# Mutating a nanobody against a Herbidospora anti-sigma factor antagonist

The nanobody covered a largely helical surface of an anti-sigma factor antagonist from Herbidospora, where exposed hydrophobic side chains lay among polar and charged ones. All structures and outcomes were computed rather than measured, so every effect on binding is a prediction.

Target sequence: MKTRLHISSRREGGIGVLAPEGEIDAVTRSILAAALSEALAAPGTRLILDLSGVTFLDSGGLGTISDQHRAARENGGMLSVYGGDPRRTRVLWLTGMADWLPVHPDLTTALAAIRER

Starting nanobody: EVQLQASGGGLVQAGGSLRLSCAASGSTFNLVIGAWYRQSPGKERELVAKSLISLTKYADSVKGRFTISNDAAKNTVDLQMNSLKPEDTAVYYCNANFIRESPDDFVKLDVWGQGTQVTVSS

Predicted complex (target, then binder):
């Protein structure tokens, strides 16, 4: 089976950054869900989801992101999103997700917002 | 084409409960956003509750008393109303946004149901 989603991680000034590359859809969203759950497992974890490498995001993937944001908040942490290319992550922008959770148009803005705590 | 059917309204005594239901028909689209609005005589329509997938927001006047829930499998948007007050008397309207998407296509439909009357007596 050929995997169409790879997920890498890094740190930016003490803040974790999870960077999926490829398509997030019915076949791959469980990979994203597992990676987010692991990265956010420790109480109080602050994490950026960097969608700049994502080529397609469906509504189920949006569901995964919203579920993990809620879980992170319940565990005293925070999931912030760098939303990537609006043409490729259309569902994120056209549903107005930025009115519900921290979605930013660039990494610098996402880092600034998450560091205010 | 997608149509929304609202039901569950009626007359109830203060302190009582009602459950409003809004069901979609004739669609292969995914329910993503659900909302309930209400309008009292002489007032503008106001948002009561809204959901985006698993995230919810409520008007301050209903927080703790009302719960919105979406069921993507049934394409329904429900509003559980507890501890009802005479001030909750209004026509309630459901609204939903449906999405069908693929790498090459994105369609979003904004659909409104017909209003259902809720009357709360003391």

Numbering is sequential along each chain, and residues belong to the nanobody unless labelled as the target's. Initially, CDR2 lay against target L62, G63, S66, M97 and W100, while CDR3 reached target F56, S59, R90, V91 and L94. CDR1 touched target T95. Each candidate was built from, and compared with, the best design so far.

## 1. V32->F + K57->V

V32->F + K57->V was predicted to be highly damaging. No reliable binding arrangement emerged, so the cause was uncertain. K57 in CDR2 had hydrogen-bonded to the backbone of target D99 and rested on target W100, and a valine side chain cannot donate such a bond.

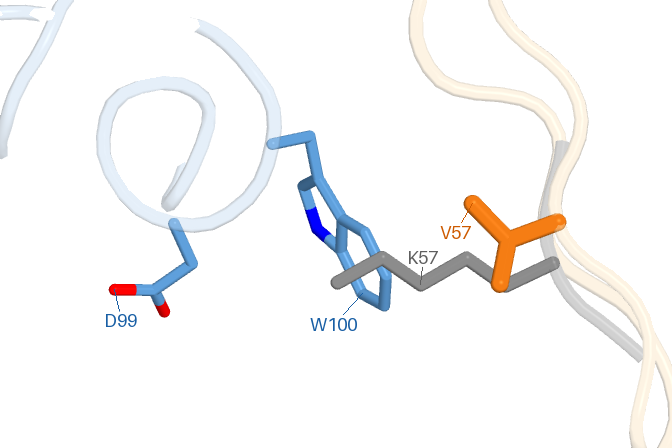
K57->V beside target D99 and W100, with the old side chain gray, the new one orange and target residues blue. Here and below, any dashes link polar atoms that lie close in one sampled model; the discussion ignores those that don't recur across predictions.

## 2. I53->F + P103->R

I53->F + P103->R ranked higher and became the best design so far. In CDR2, phenylalanine kept isoleucine's contacts with target L62 and G63 and extended to target S59 and S66. In CDR3, arginine added salt bridges to target E23 and D25, despite approaching the positive target R4. Either broader packing or charge pairing could have contributed.

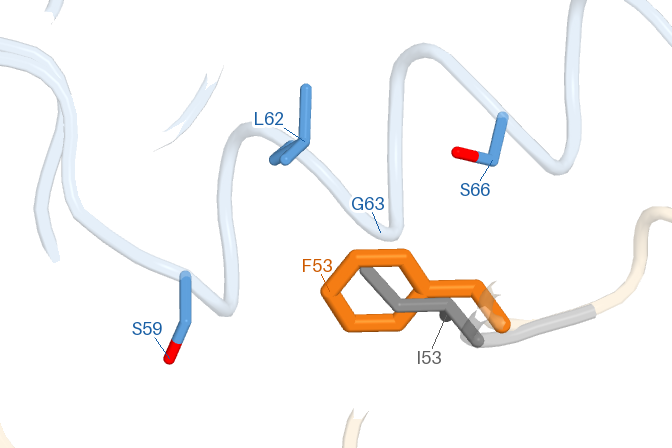
I53->F with target S59, L62, G63 and S66.

## 3. N97->L + I99->V

The CDR3 pair N97->L + I99->V was predicted to be beneficial and was carried forward. Leucine packed against target T95, where asparagine had made no stable contact, while the shorter valine only grazed target S59. A nonpolar side chain plausibly suited threonine's methyl group, although neither mutation was tested alone.

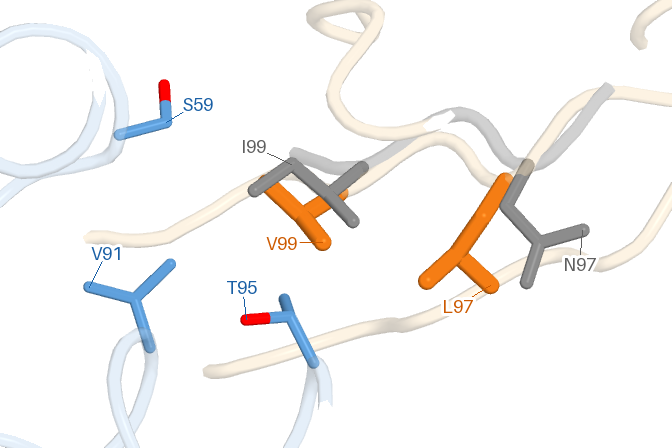
N97->L and I99->V with target S59, V91 and T95.

## 4. S54->W + L97->N

With S54->W + L97->N, the candidate ranked far lower. Tryptophan lay against target S66 and D67 but lacked serine's hydrogen bond to that aspartate, and the return to asparagine gave up target T95. Both losses may have mattered.

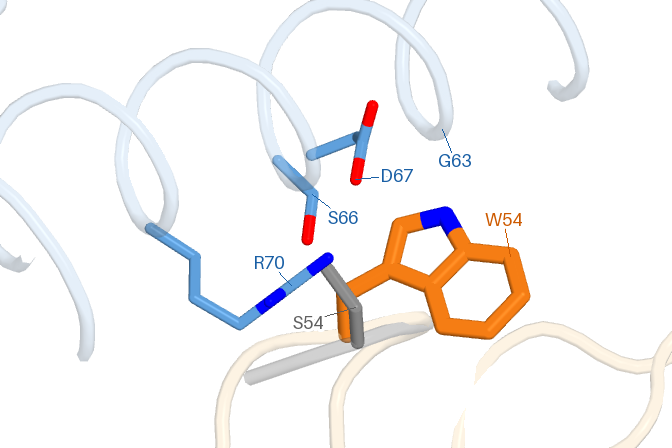
S54->W with target G63, S66, D67 and R70.

## 5. V99->A + E101->R + D105->Q

A much weaker binder was expected from V99->A + E101->R + D105->Q. E101 had hydrogen-bonded to target S59, including its backbone, whereas arginine touched only target F56. The other two CDR3 positions had made marginal contacts. The lost bonds may have outweighed any relief of repulsion between E101 and target D58.

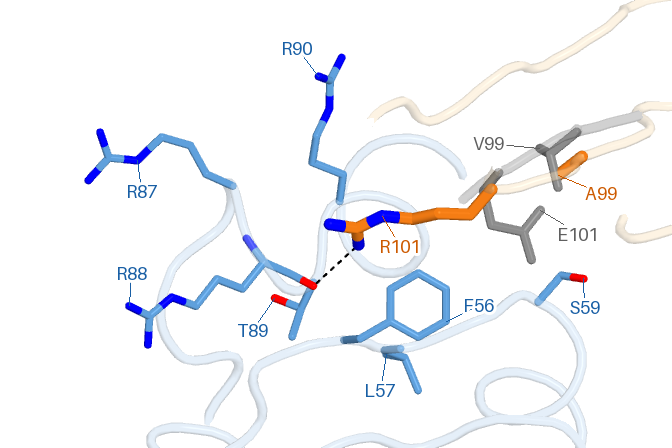
E101->R and V99->A with nearby target residues, including F56, S59 and R90.

## 6. S51->N + S102->G

S51->N + S102->G was predicted to be neutral and was not kept. Position 51 still only brushed target W100. Glycine preserved the hydrogen bond from position 102 to target R90, which used the nanobody's backbone and needed no side chain.

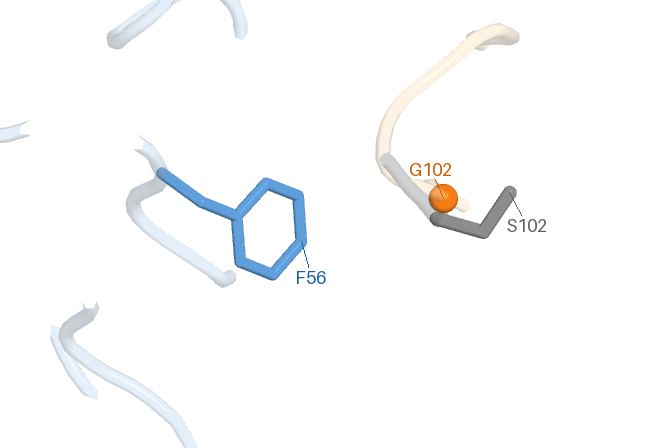
S102->G near target F56.

## 7. S51->T + S102->I + R103->H

S51->T + S102->I + R103->H was predicted to be harmful. Positions 102 and 103 both disengaged, losing their backbone bonds to target R90 and the salt bridges to target E23 and D25. K108 also lost its bond to target L94. A new salt bridge between D105 and target R90 apparently did not offset this wider loosening of CDR3.

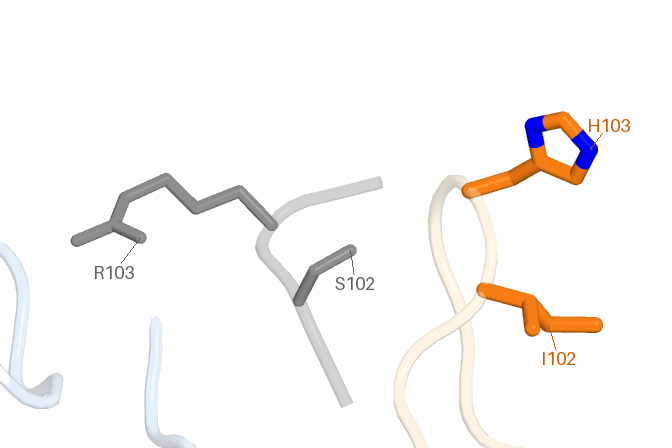
R103->H and S102->I, with the earlier nanobody superimposed on the new pose.

## 8. D105->E + K108->Y

The candidate carrying D105->E + K108->Y ranked far lower. Tyrosine leaned on target L94 but did not reproduce lysine's hydrogen bond to that residue's backbone. Position 105 lost only a faint contact with target R90, making the missing bond the more evident explanation, though an unproven one.

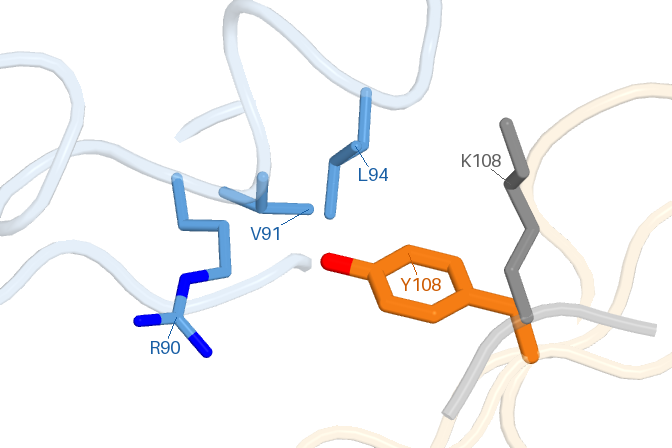
K108->Y with target R90, V91 and L94.

## 9. S51->F + F53->N + F106->H

S51->F + F53->N + F106->H was predicted to be strongly deleterious. N53 traded packing across target S59, L62 and G63 for a hydrogen bond to target S66. H106 retained target R90 but let go of target V91 and L94, and position 51 stayed peripheral. Polar replacements probably covered the two hydrophobic patches poorly.

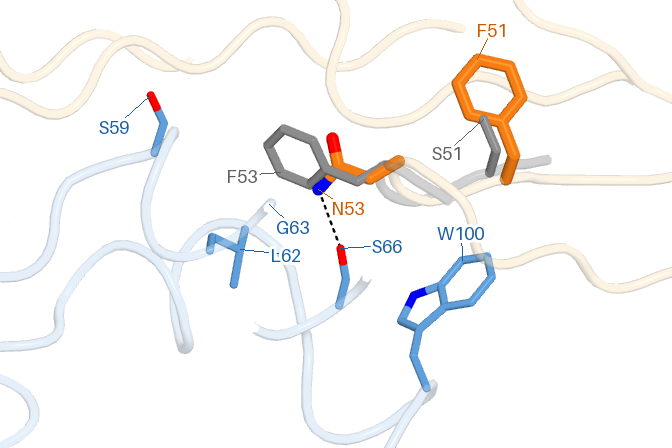
F53->N and S51->F with target S59, L62, G63, S66 and W100.

## 10. L97->R + F106->Y

L97->R + F106->Y was expected to give a much weaker binder. Tyrosine kept phenylalanine's contacts, reached target F56 and hydrogen-bonded to the backbone of target L57. However, arginine abandoned target T95, and K108 lost its bond to target L94. Those losses, or the cost of burying polar groups, may have dominated.

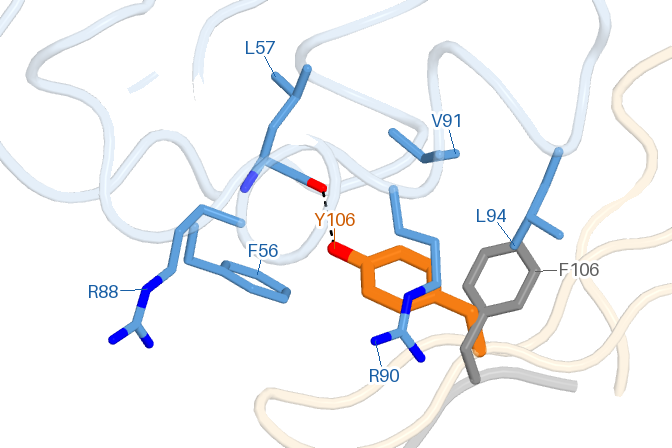
F106->Y with target F56, L57, R88, R90, V91 and L94.

## 11. S54->D + E101->D + D104->E

S54->D + E101->D + D104->E ranked lower. D54 formed a salt bridge with target R70 but placed a negative charge beside target D67, serine's former partner. The shorter D101 kept only the backbone hydrogen bond to target S59, while position 104 remained marginal. Repulsion and reduced reach were both plausible causes.

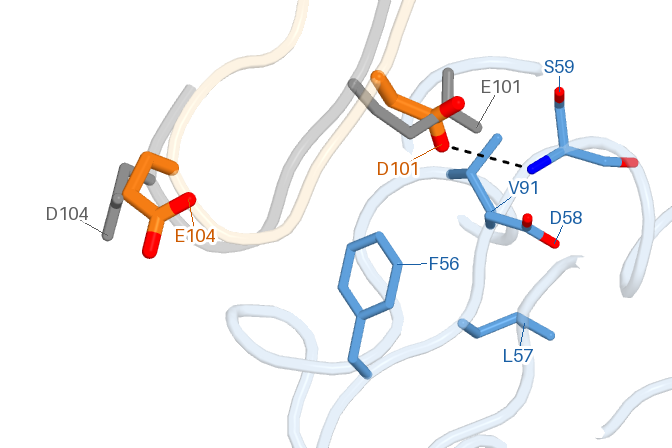
E101->D and D104->E with target F56, L57, D58, S59 and V91.

## 12. K50->S + T56->I + R103->H

K50->S + T56->I + R103->H was predicted to be tolerated, leaving the best design so far unchanged. Both CDR2 positions met target W100 much as before. Histidine lost the salt bridges, but this time hydrogen-bonded to target E23 and stayed against target F56. The salt bridges therefore seemed dispensable when the loop remained engaged.

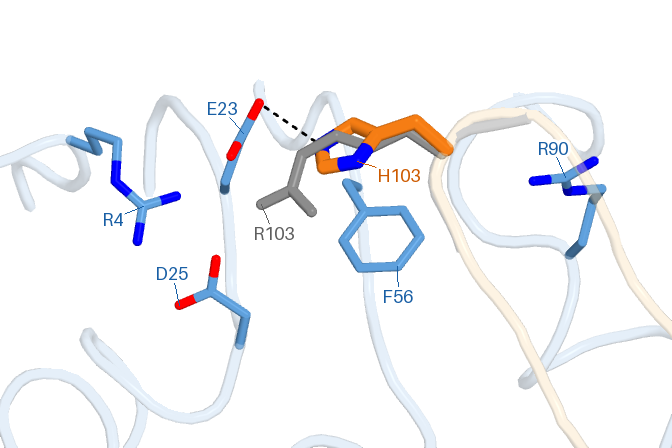
R103->H with target R4, E23, D25, F56 and R90.

## 13. F53->L + L55->F

The CDR2 exchange F53->L + L55->F was predicted to be very harmful. L53 lost target S59 while reaching target S66 and M97. F55 gained target H69, M97 and L101 but left target R70. Hydrogen bonds from S54 to target D67 and from K57 to target D99 disappeared, suggesting that the new packing displaced its neighbours.

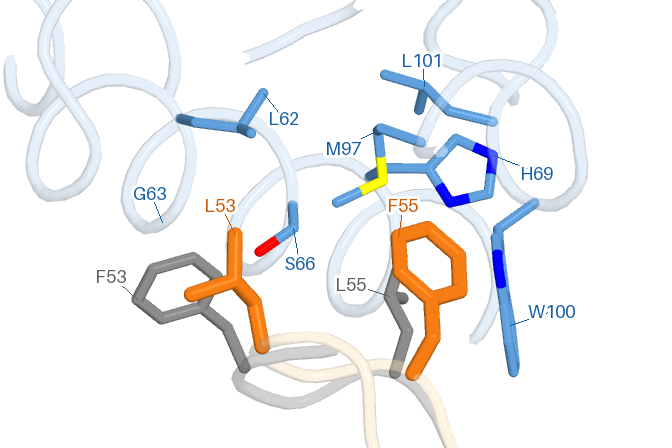
F53->L and L55->F with target residues including L62, H69, M97 and W100.

## 14. V99->I + S102->A

V99->I + S102->A was expected to yield a weaker binder. Isoleucine made only glancing contacts, as valine had. Position 102 lost its backbone bond to target R90, and R103 lost its salt bridge to target D25. The loop may have shifted, but these changes did not clearly explain the result.

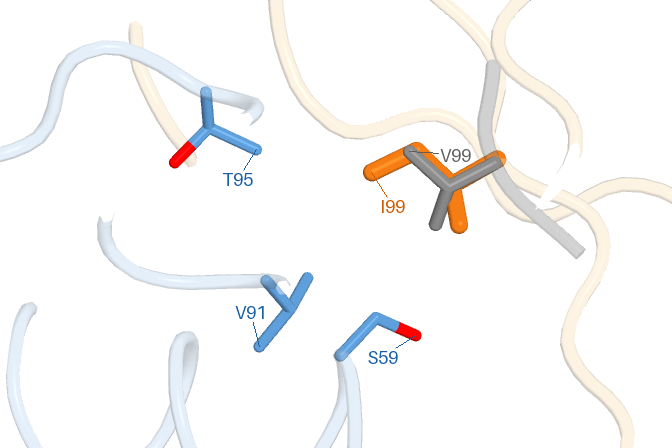
V99->I with target S59, V91 and T95.

## 15. L97->I + S102->T

L97->I + S102->T was predicted to be harmless but was not adopted. Threonine maintained the backbone bond to target R90. Isoleucine had no stable contact with target T95, suggesting that losing this contact alone did not account for the earlier results with N97 and R97.

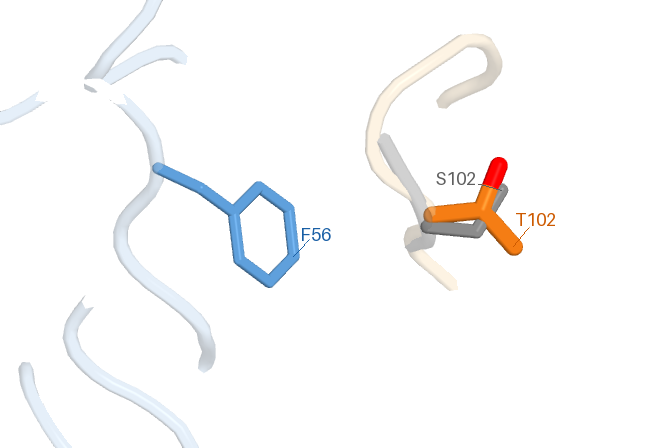
S102->T near target F56.

## 16. N30->Q + S54->P + S102->H

N30->Q + S54->P + S102->H ranked far lower. The nanobody could not be placed reliably, so its new contacts were unknown. S54 had hydrogen-bonded to target D67 and R70. Proline lacks a hydroxyl and constrains the backbone, but the other mutations could also have been responsible.

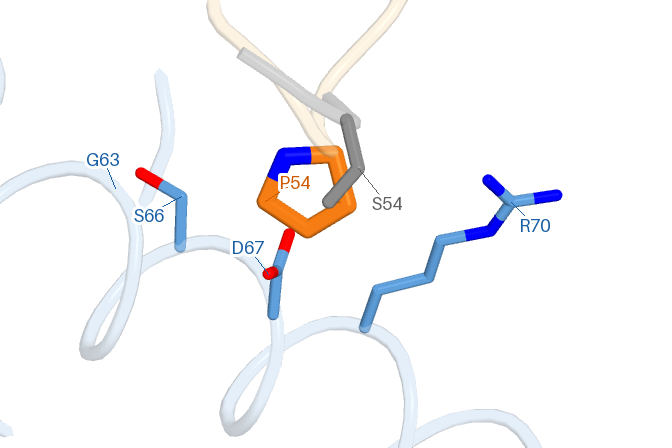
S54->P superimposed on the earlier pose, with target G63, S66, D67 and R70.

## 17. F53->N + L55->F

F53->N + L55->F was predicted to be severely damaging. Asparagine retained only target G63 from the patch that phenylalanine had covered. F55 again spread towards target H69, M97 and L101, and K57 again lost its bond to target D99. Extra packing at position 55 apparently could not compensate.

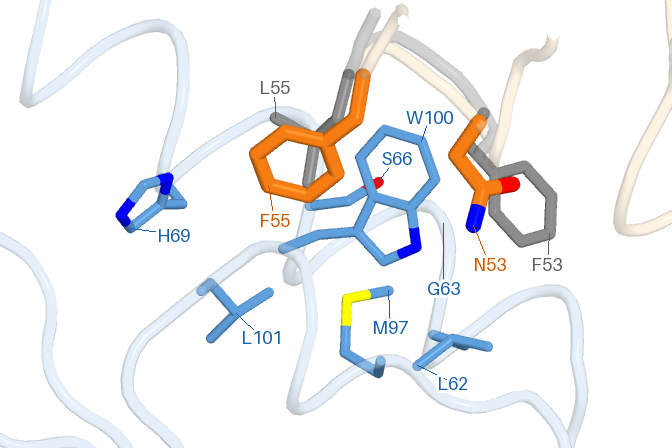
F53->N and L55->F with target residues including G63, H69, W100 and L101.

## 18. L52->F + S102->T + D105->Q

L52->F + S102->T + D105->Q was predicted to be advantageous and became the best design so far. F52 kept target M97 and W100 and added target T95, while L55 gained target H69 and L101. T102 lost the backbone bond to target R90, and Q105 stayed marginal. Fuller hydrophobic coverage by CDR2 was the likeliest explanation.

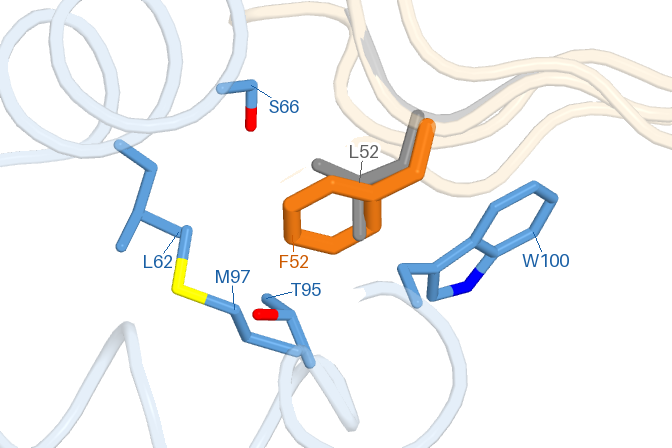
L52->F with target L62, S66, T95, M97 and W100.

## 19. F52->L + K57->R

F52->L + K57->R ranked lower. Arginine reproduced lysine's contacts with target D99 and W100. The return to leucine gave up target T95, and L55 withdrew from target H69 and L101. This reversal supported a role for F52, although a cost from arginine could not be excluded.

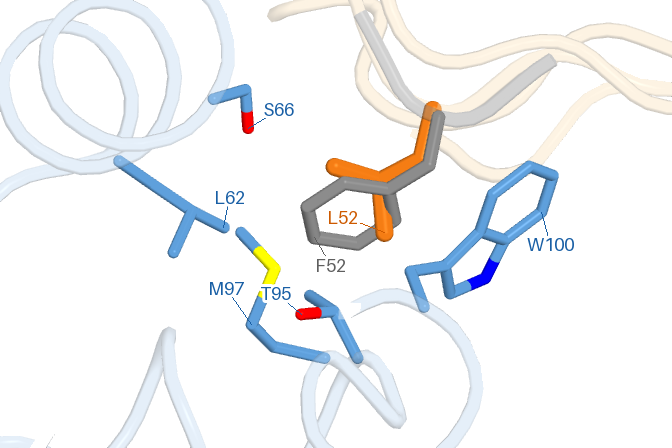
F52->L with target L62, S66, T95, M97 and W100.

## The final design and what the target favored

Candidate 18 was the best overall and ranked far higher than the start, with a confidently predicted interface. It carried L52->F + I53->F + N97->L + I99->V + S102->T + P103->R + D105->Q.

Final sequence: EVQLQASGGGLVQAGGSLRLSCAASGSTFNLVIGAWYRQSPGKERELVAKSFFSLTKYADSVKGRFTISNDAAKNTVDLQMNSLKPEDTAVYYCNALFVRETRDQFVKLDVWGQGTQVTVSS

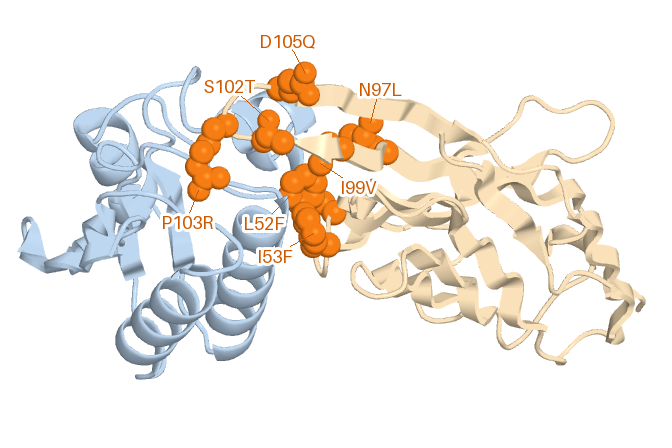
The final complex, with the target pale blue, the nanobody pale orange and side chains differing from the start as orange spheres.

Because mutations came in groups, preferences at single positions remained inferences. The predictions favored aromatic rings in CDR2, with F52 against target T95, M97 and W100 and F53 across target S59, L62 and G63, supported by L55. In CDR3, they favored an aliphatic residue at 97 and F106 against target R90, V91 and L94.

Around this packing, the predictions favored keeping hydrogen bonds from S54 to target D67, from E101 to target S59, and from K57 and K108 to the backbones of target D99 and L94, respectively. Position 103 accepted arginine or histidine when it stayed against target E23 and F56, and position 102 accepted serine, glycine or threonine.

The predictions argued against polar replacements at 53, 97 or 106, bulky, acidic or rigid residues at 54, and moving the ring from 53 to 55. Added contacts often failed to help when nearby hydrogen bonds were lost.